A serine in an Asp-Ser-Leu motif is the landmark of this site. The target is a Streptomyces acyl carrier protein, from a family that uses that serine to hold its phosphopantetheine arm. The binder is a 91-residue helical minibinder. All the structures and binding outcomes here come from a model, and none has been measured.

Target: MSDAVLAVLIDTLVTRFDTPPGSADAHTSLGETAVDSLALVELGLILEERLGTPVPEGVLHPEQTLREAAQALAALHSSGPAPVSAPPAFS

Starting binder: MSELEREVREVLRKYADATSEEAARELLEELKKDLRELERRLPGSRKVAELKRLFKYALRGFRRGEPIRVIVDDIREILRRILEVVIEAEQ

The two are predicted to dock like this:
């Protein structure tokens, strides 16, 4: 279901990351969307919420097209329940 | 680098008593700006990579609704660590 994930990714970029509607499609790279390394962290967290699965560091890269990113995200869905626990608390 | 040091010290002072959700959001935005600048100045730094992981955990806690005092404390600790990195880099 990477097409559904692609739609969520593009919507998130448009609504939350100031990407102009219509300026991003499946062949656009993440780096072309003006998303920097901190924005990628934030994007990953928003996508965790919308997709219902953890998005580990390294899944999203500036070099990916949006289709490639959606495919990587969809692969996380098909992995089943990940054993990833909460990271250590800050304090 | 001395401008970043001054900026971080000012943010820490301005938000020393932050207790509201609005102040926490402002502090988070200041953290993002300072961490972006640090990464630009020190690309590939392992210390910066660690700070980005701490940023991720603080942001996740904020989005999950952790108490505002905890969020503010976490963000201010990251800023103090940015300051240490900046001071070390000036040596």
């Amino acid at each position: 279901m990477s097409d559904a994930v692609l739609a969520v990714l593009i919507d998130t970029l448009v609504t939350r990351f100031d990407t102009p509607p219509g300026s991003a499609d499946a062949h656009t790279s993440l780096g072309e969307t003006a998303v920097d390394s901190l924005a990628l962290v934030e994007l990953g967290l928003i996508l965790e919420e919308r997709l219902g699965t953890p998005v580990p560091e390294g899944v999203l890269h500036p070099e990916q097209t949006l289709r490639e990113a959606a495919q990587a995200l969809a692969a996380l869905h098909s992995s089943g329940p990940a054993p990833v626990s909460a990271p250590p608390a800050f304090s | 680098m001395s401008e970043l040091e001054r900026e971080v010290r000012e943010v820490l002072r301005k938000y020393a008593d932050a207790t509201s959700e609005e102040a926490a959001r402002e502090l988070l935005e200041e953290l993002k700006k300072d961490l972006r600048e640090l990464e630009r100045r020190l690309p590939g730094s392992r210390k910066v990579a660690e700070l980005k992981r701490l940023f991720k955990y603080a942001l996740r806690g904020f989005r999950r609704g952790e108490p505002i005092r905890v969020i503010v404390d976490d963000i201010r600790e990251i800023l103090r660590r940015i300051l240490e990195v900046v001071i070390e880099a000036e040596q």

The binder's second and third helices initially cover the target's Ser37 and a greasy strip of Leu38, Val41 and Leu45. Around it, binder Lys32, Arg36, Arg60 and Arg63 pair with target Glu42, Asp36, Glu48 and Glu49, respectively. Each step edits the best design so far, called the parent, and edited positions are always the binder's.

With Lys56 to Arg and Arg81 to Glu, the binder is predicted to bind more strongly, and it becomes the parent. Arg56 keeps lysine's packing against target Val41 and Leu45, reaches target Glu57, and hydrogen-bonds to the target's Val55 backbone. Its longer reach and extra donors plausibly help, though the edit at 81, which makes no steady contact, may contribute too.

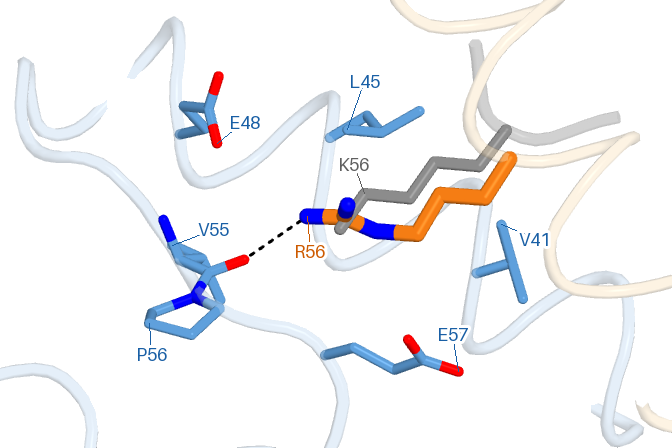
Lys56 to Arg beside target Val41, Leu45, Val55 and Glu57, with the old side chain gray, the new one orange and target residues blue. Throughout, dashed lines are the polar contacts of just the one model drawn; only those that persist from model to model count as bonds in the text.

Summary for Lys32 to Glu with Lys52 to Arg: a large predicted setback. The model can no longer place the binder reliably. Lys32 pairs with target Glu42, so an acid there probably repels, while arginine may not reproduce Lys52's hydrogen bond to target Ser37.

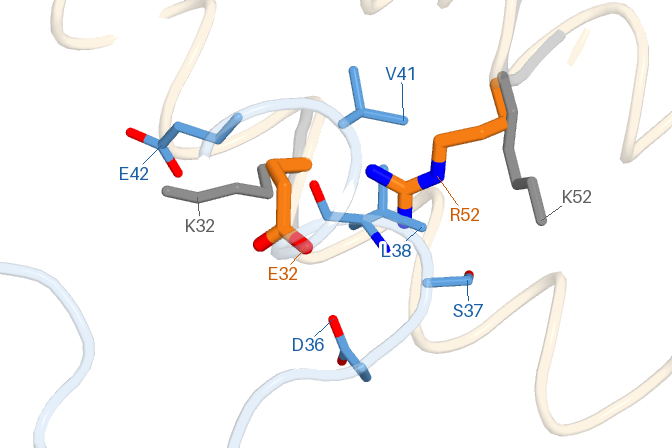
Lys32 to Glu and Lys52 to Arg, laid onto the parent's pose near target Ser37, Leu38 and Glu42.

The bottom line on Lys52 to Gln plus Arg60 to Met is much poorer predicted binding, with no trustworthy docking. Both edits remove positive charge facing an acidic surface. Methionine might keep Arg60's packing against target Leu45, but it cannot form the salt bridge to target Glu48.

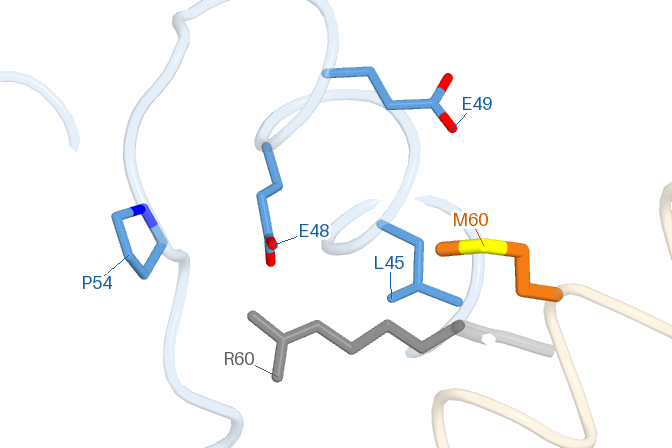
Arg60 to Met near target Leu45 and Glu48.

The computed call for Phe55 to Ile with Arg56 to Ser is a large loss, and the binding geometry is uncertain. The parent's Phe55 covers target Leu38 and Val41, while Arg56 stretches across to the target's Val55 backbone. Shrinking both probably leaves the greasy strip poorly covered.

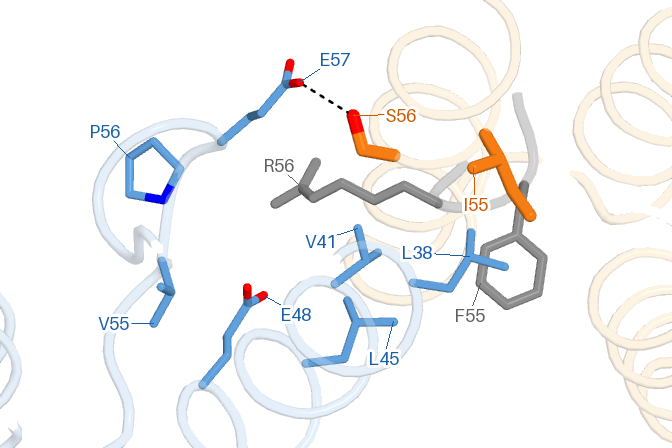
Phe55 to Ile and Arg56 to Ser near target Leu38, Val41, Leu45 and Val55.

Leu35 to Ile and Arg36 to Leu give a worse binder in the model, so the parent stays. Both new side chains lie against target Leu38, but the salt bridge from position 36 to target Asp36 is gone. Extra grease apparently does not pay for the lost charge pair.

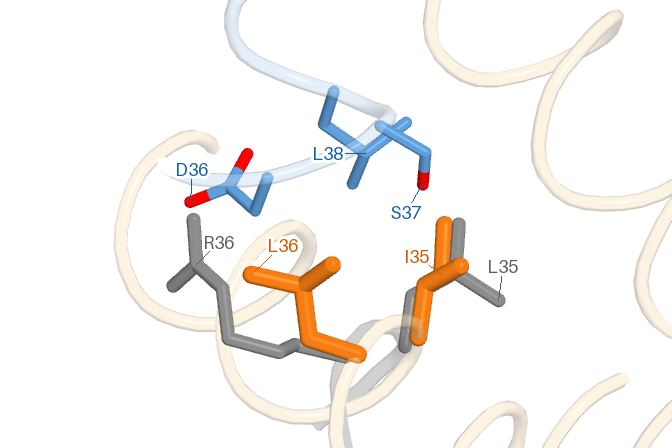
Leu35 to Ile and Arg36 to Leu near target Asp36 and Leu38, with the old binder laid onto the new pose.

Bearing Lys52 to Val, Arg56 to Ile and Leu59 to Tyr, the binder is expected to bind far less strongly. No convincing complex emerges. Valine and isoleucine cannot make the side-chain hydrogen bonds to target Ser37 and Val55, and tyrosine may crowd Leu59's spot against target Glu42 and Leu45.

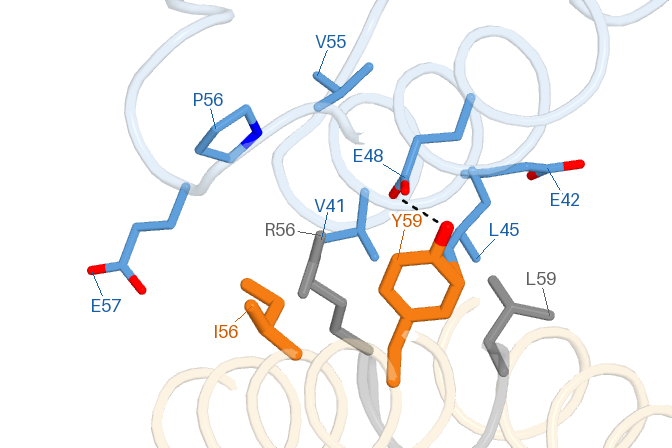
Arg56 to Ile and Leu59 to Tyr near target Val41, Glu42, Leu45 and Val55.

Leu54 to His with Glu84 to Arg comes out as a predicted improvement, and both carry into the new parent. Neither position touches the target steadily, before or after. Binder Glu29 does lose an unfavorable approach to target Glu42, but the contacts offer no clear explanation.

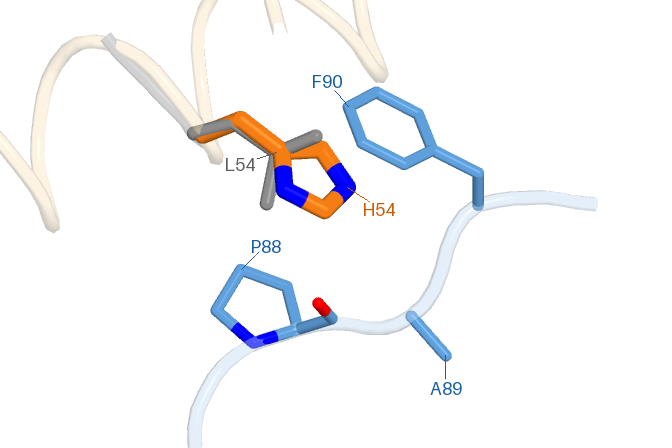
Leu54 to His near target Pro88, Ala89 and Phe90, with the old binder laid onto the new pose.

For Glu39 to Lys and Tyr57 to Phe, the bottom line is far poorer modelled binding. Phe57 picks up Val84, Pro87 and Pro88 in the target's tail, but Lys39 only grazes target Ser37, where glutamate made a hydrogen bond. That serine may need an acceptor here, which lysine cannot supply.

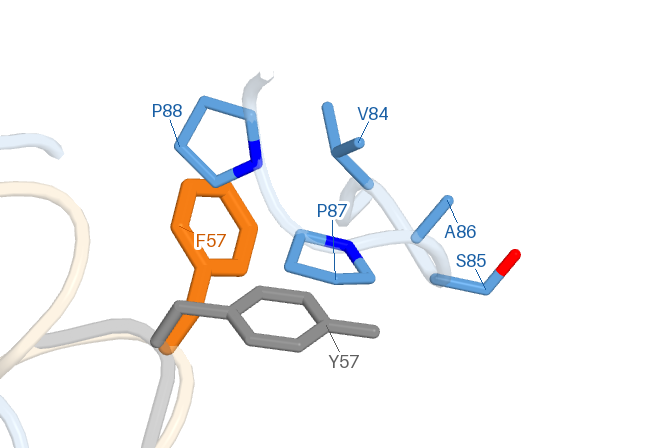
Tyr57 to Phe near target Val84, Pro87 and Pro88.

The call on Lys32 to Ala with Arg56 to Tyr is a heavy predicted loss, without a dependable pose. Alanine cannot pair with target Glu42, and a rigid ring seems a poor substitute for arginine's flexible reach over target Val41 and Leu45.

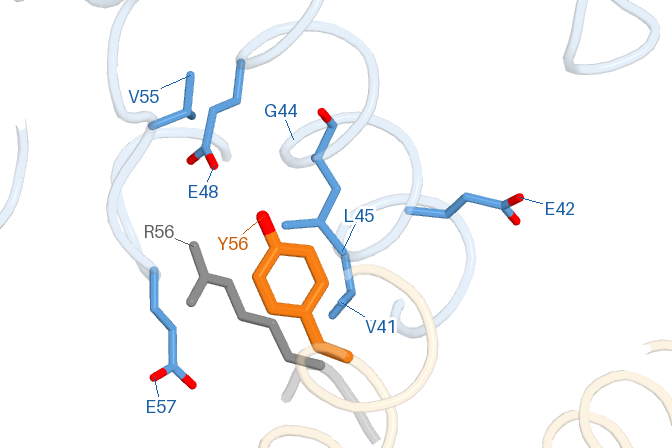
Arg56 to Tyr, laid onto the parent's pose near target Val41, Leu45 and Val55.

Tyr57 to Arg and Arg63 to Ser make a much worse binder by prediction. Position 57 has no steady contact either way. Ser63 escapes the like charge of target Arg16, but gives up packing on target Ile46 and the salt bridge to target Glu49. Binder Arg64 also loses target Glu48, so this edge probably depends on its charge pairs.

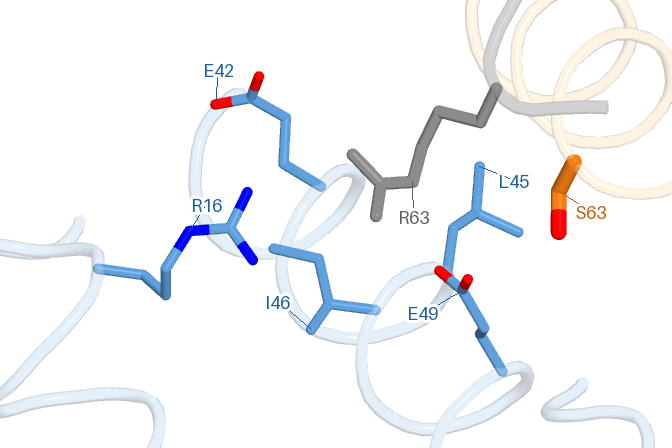
Arg63 to Ser near target Arg16, Ile46 and Glu49.

Carrying Tyr57 to Glu and Leu59 to Ile, the binder is modelled to bind far more weakly. Ile59 keeps target Leu45 but loses target Glu42, the binder shifts, and its Arg64 again parts from target Glu48. Branching near the backbone may fit badly here, although the new acid at 57, without a steady contact, could also matter.

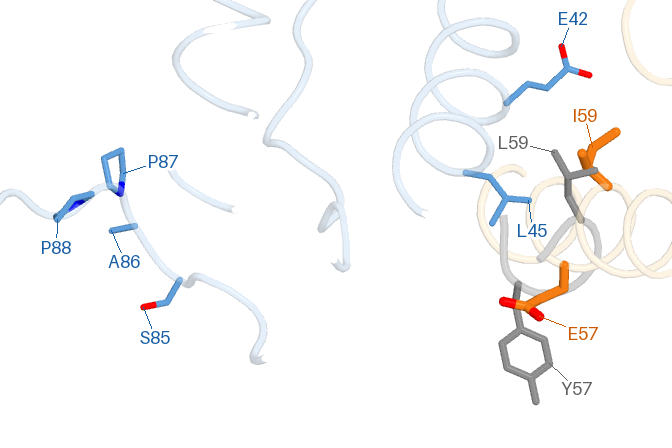
Tyr57 to Glu and Leu59 to Ile near target Glu42, Leu45 and Pro87.

Summary for Glu50 to Gln, Arg53 to Tyr and His54 to Gln: a major computed setback. Tyr53 still rests on target Glu57, and neither glutamine finds a steady partner. Losing a positive charge beside that acid may hurt, but the contacts hardly account for so large a drop.

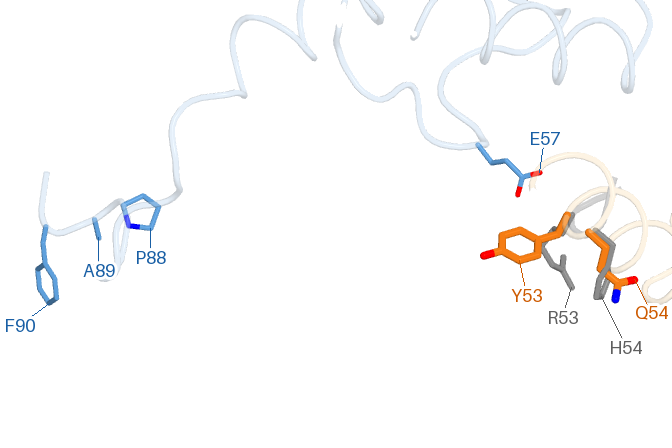
Arg53 to Tyr and His54 to Gln near target Glu57, Pro88 and Phe90.

The upshot of Glu77 to Ser with Glu81 to Gln is poorer predicted binding. Neither glutamate has a steady contact in the parent. The variant adds contacts with the target's tail, including Gln81 against target Phe90, so the interface does not explain the decline.

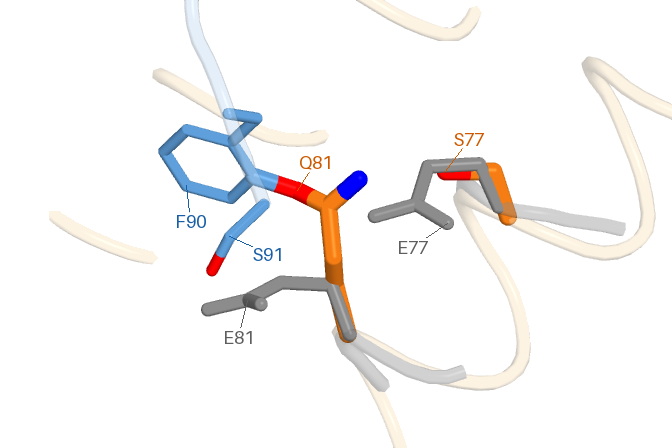
Glu77 to Ser and Glu81 to Gln near target Phe90 and Ser91.

The model's call for Glu50 to Arg and Arg64 to Gln is a loss. Arg50 finds no lasting partner, and Gln64 drops the salt bridge to target Glu48. Where a positive charge sits seems to matter more than simply having it.

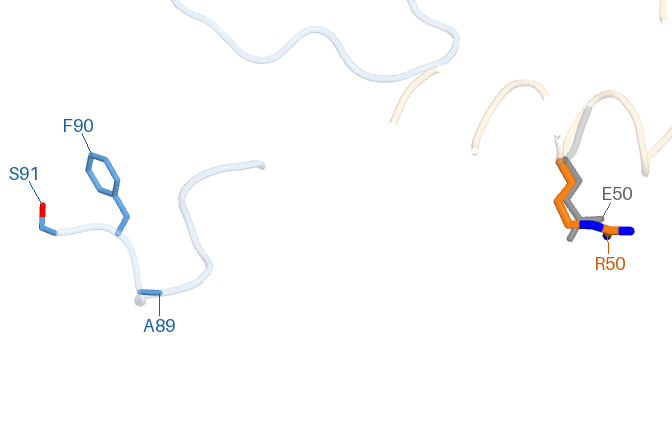
Glu50 to Arg near target Ala89, Phe90 and Ser91.

His54 to Phe with Phe55 to Tyr makes essentially no change in predicted binding, and the parent is retained. Tyr55 covers target Leu38 and Val41 as phenylalanine did, suggesting room for a hydroxyl. Phe54 adds packing on target Pro88, Ala89 and Phe90 without a net benefit.

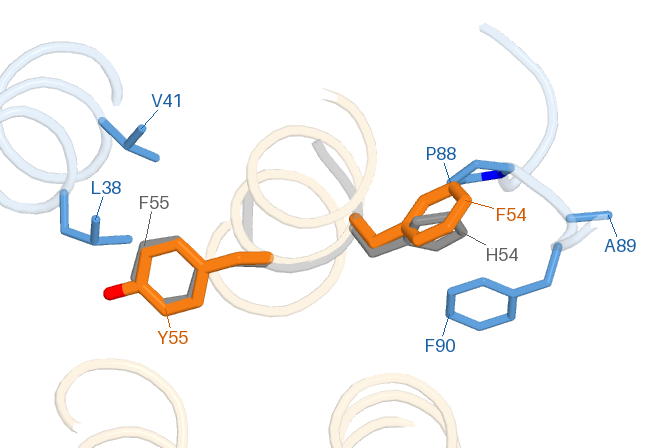
His54 to Phe and Phe55 to Tyr near target Leu38, Val41, Pro88 and Phe90.

With Glu50 to Met, Phe55 to Tyr and Pro67 to Asp, the binder is predicted to bind more strongly, and all three are kept. Met50 puts a flexible nonpolar chain against target Pro88, Tyr55 holds the same contacts, and Asp67 sits in a loop without a target partner. Binder His54 now meets target Pro87, and binder Arg53 forms a salt bridge with target Glu57. Better seating of the tail may help, but no edit is isolated.

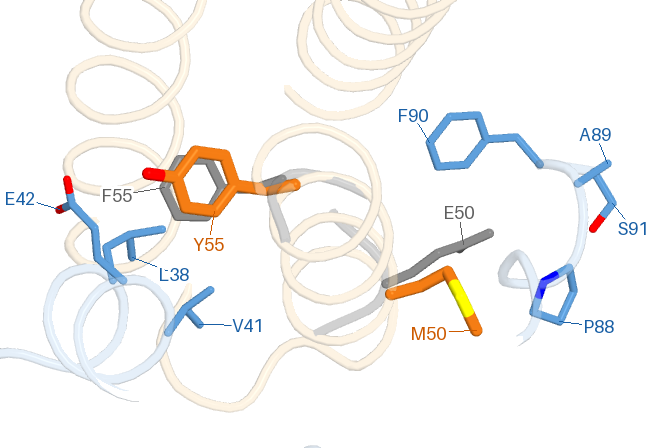
Glu50 to Met and Phe55 to Tyr near target Leu38, Val41 and Pro88.

That design is the best overall, with a confidently modelled interface and far better predicted binding than the start. It carries Met50, His54, Tyr55, Arg56, Asp67, Glu81 and Arg84.

Final binder: MSELEREVREVLRKYADATSEEAARELLEELKKDLRELERRLPGSRKVAMLKRHYRYALRGFRRGEDIRVIVDDIREILREILRVVIEAEQ

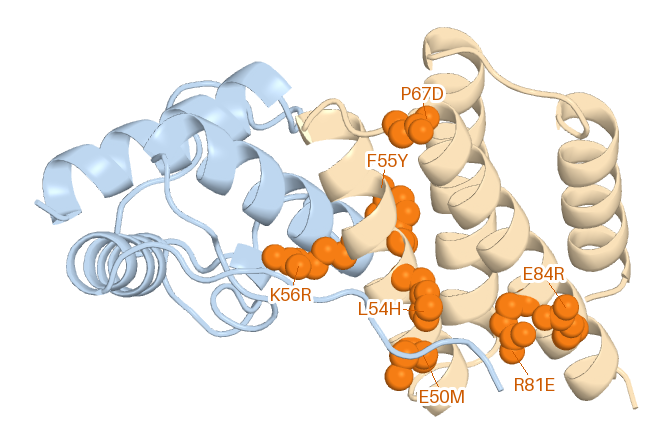
The final complex, with the target pale blue, the binder pale orange and side chains that differ from the start as orange spheres.

So what does this target want? The predictions favor covering its Leu38, Val41 and Leu45 with leucines at binder positions 35 and 59, Phe or Tyr at 55, and a long Arg at 56 that reaches the target backbone. They favor binder Glu39 and Lys52 as hydrogen-bond partners for target Ser37, and basic residues at binder positions 32, 36, 53, 60, 63 and 64 opposite the acids. Binder Met50, His54 and Tyr57 pack against the target's tail in the final model, though extra tail contacts do not reliably help. Since edits always come in groups, individual preferences remain inferences, but the predictions argue against giving up salt bridges, shortening the central side chains, or removing the partners of the target's serine.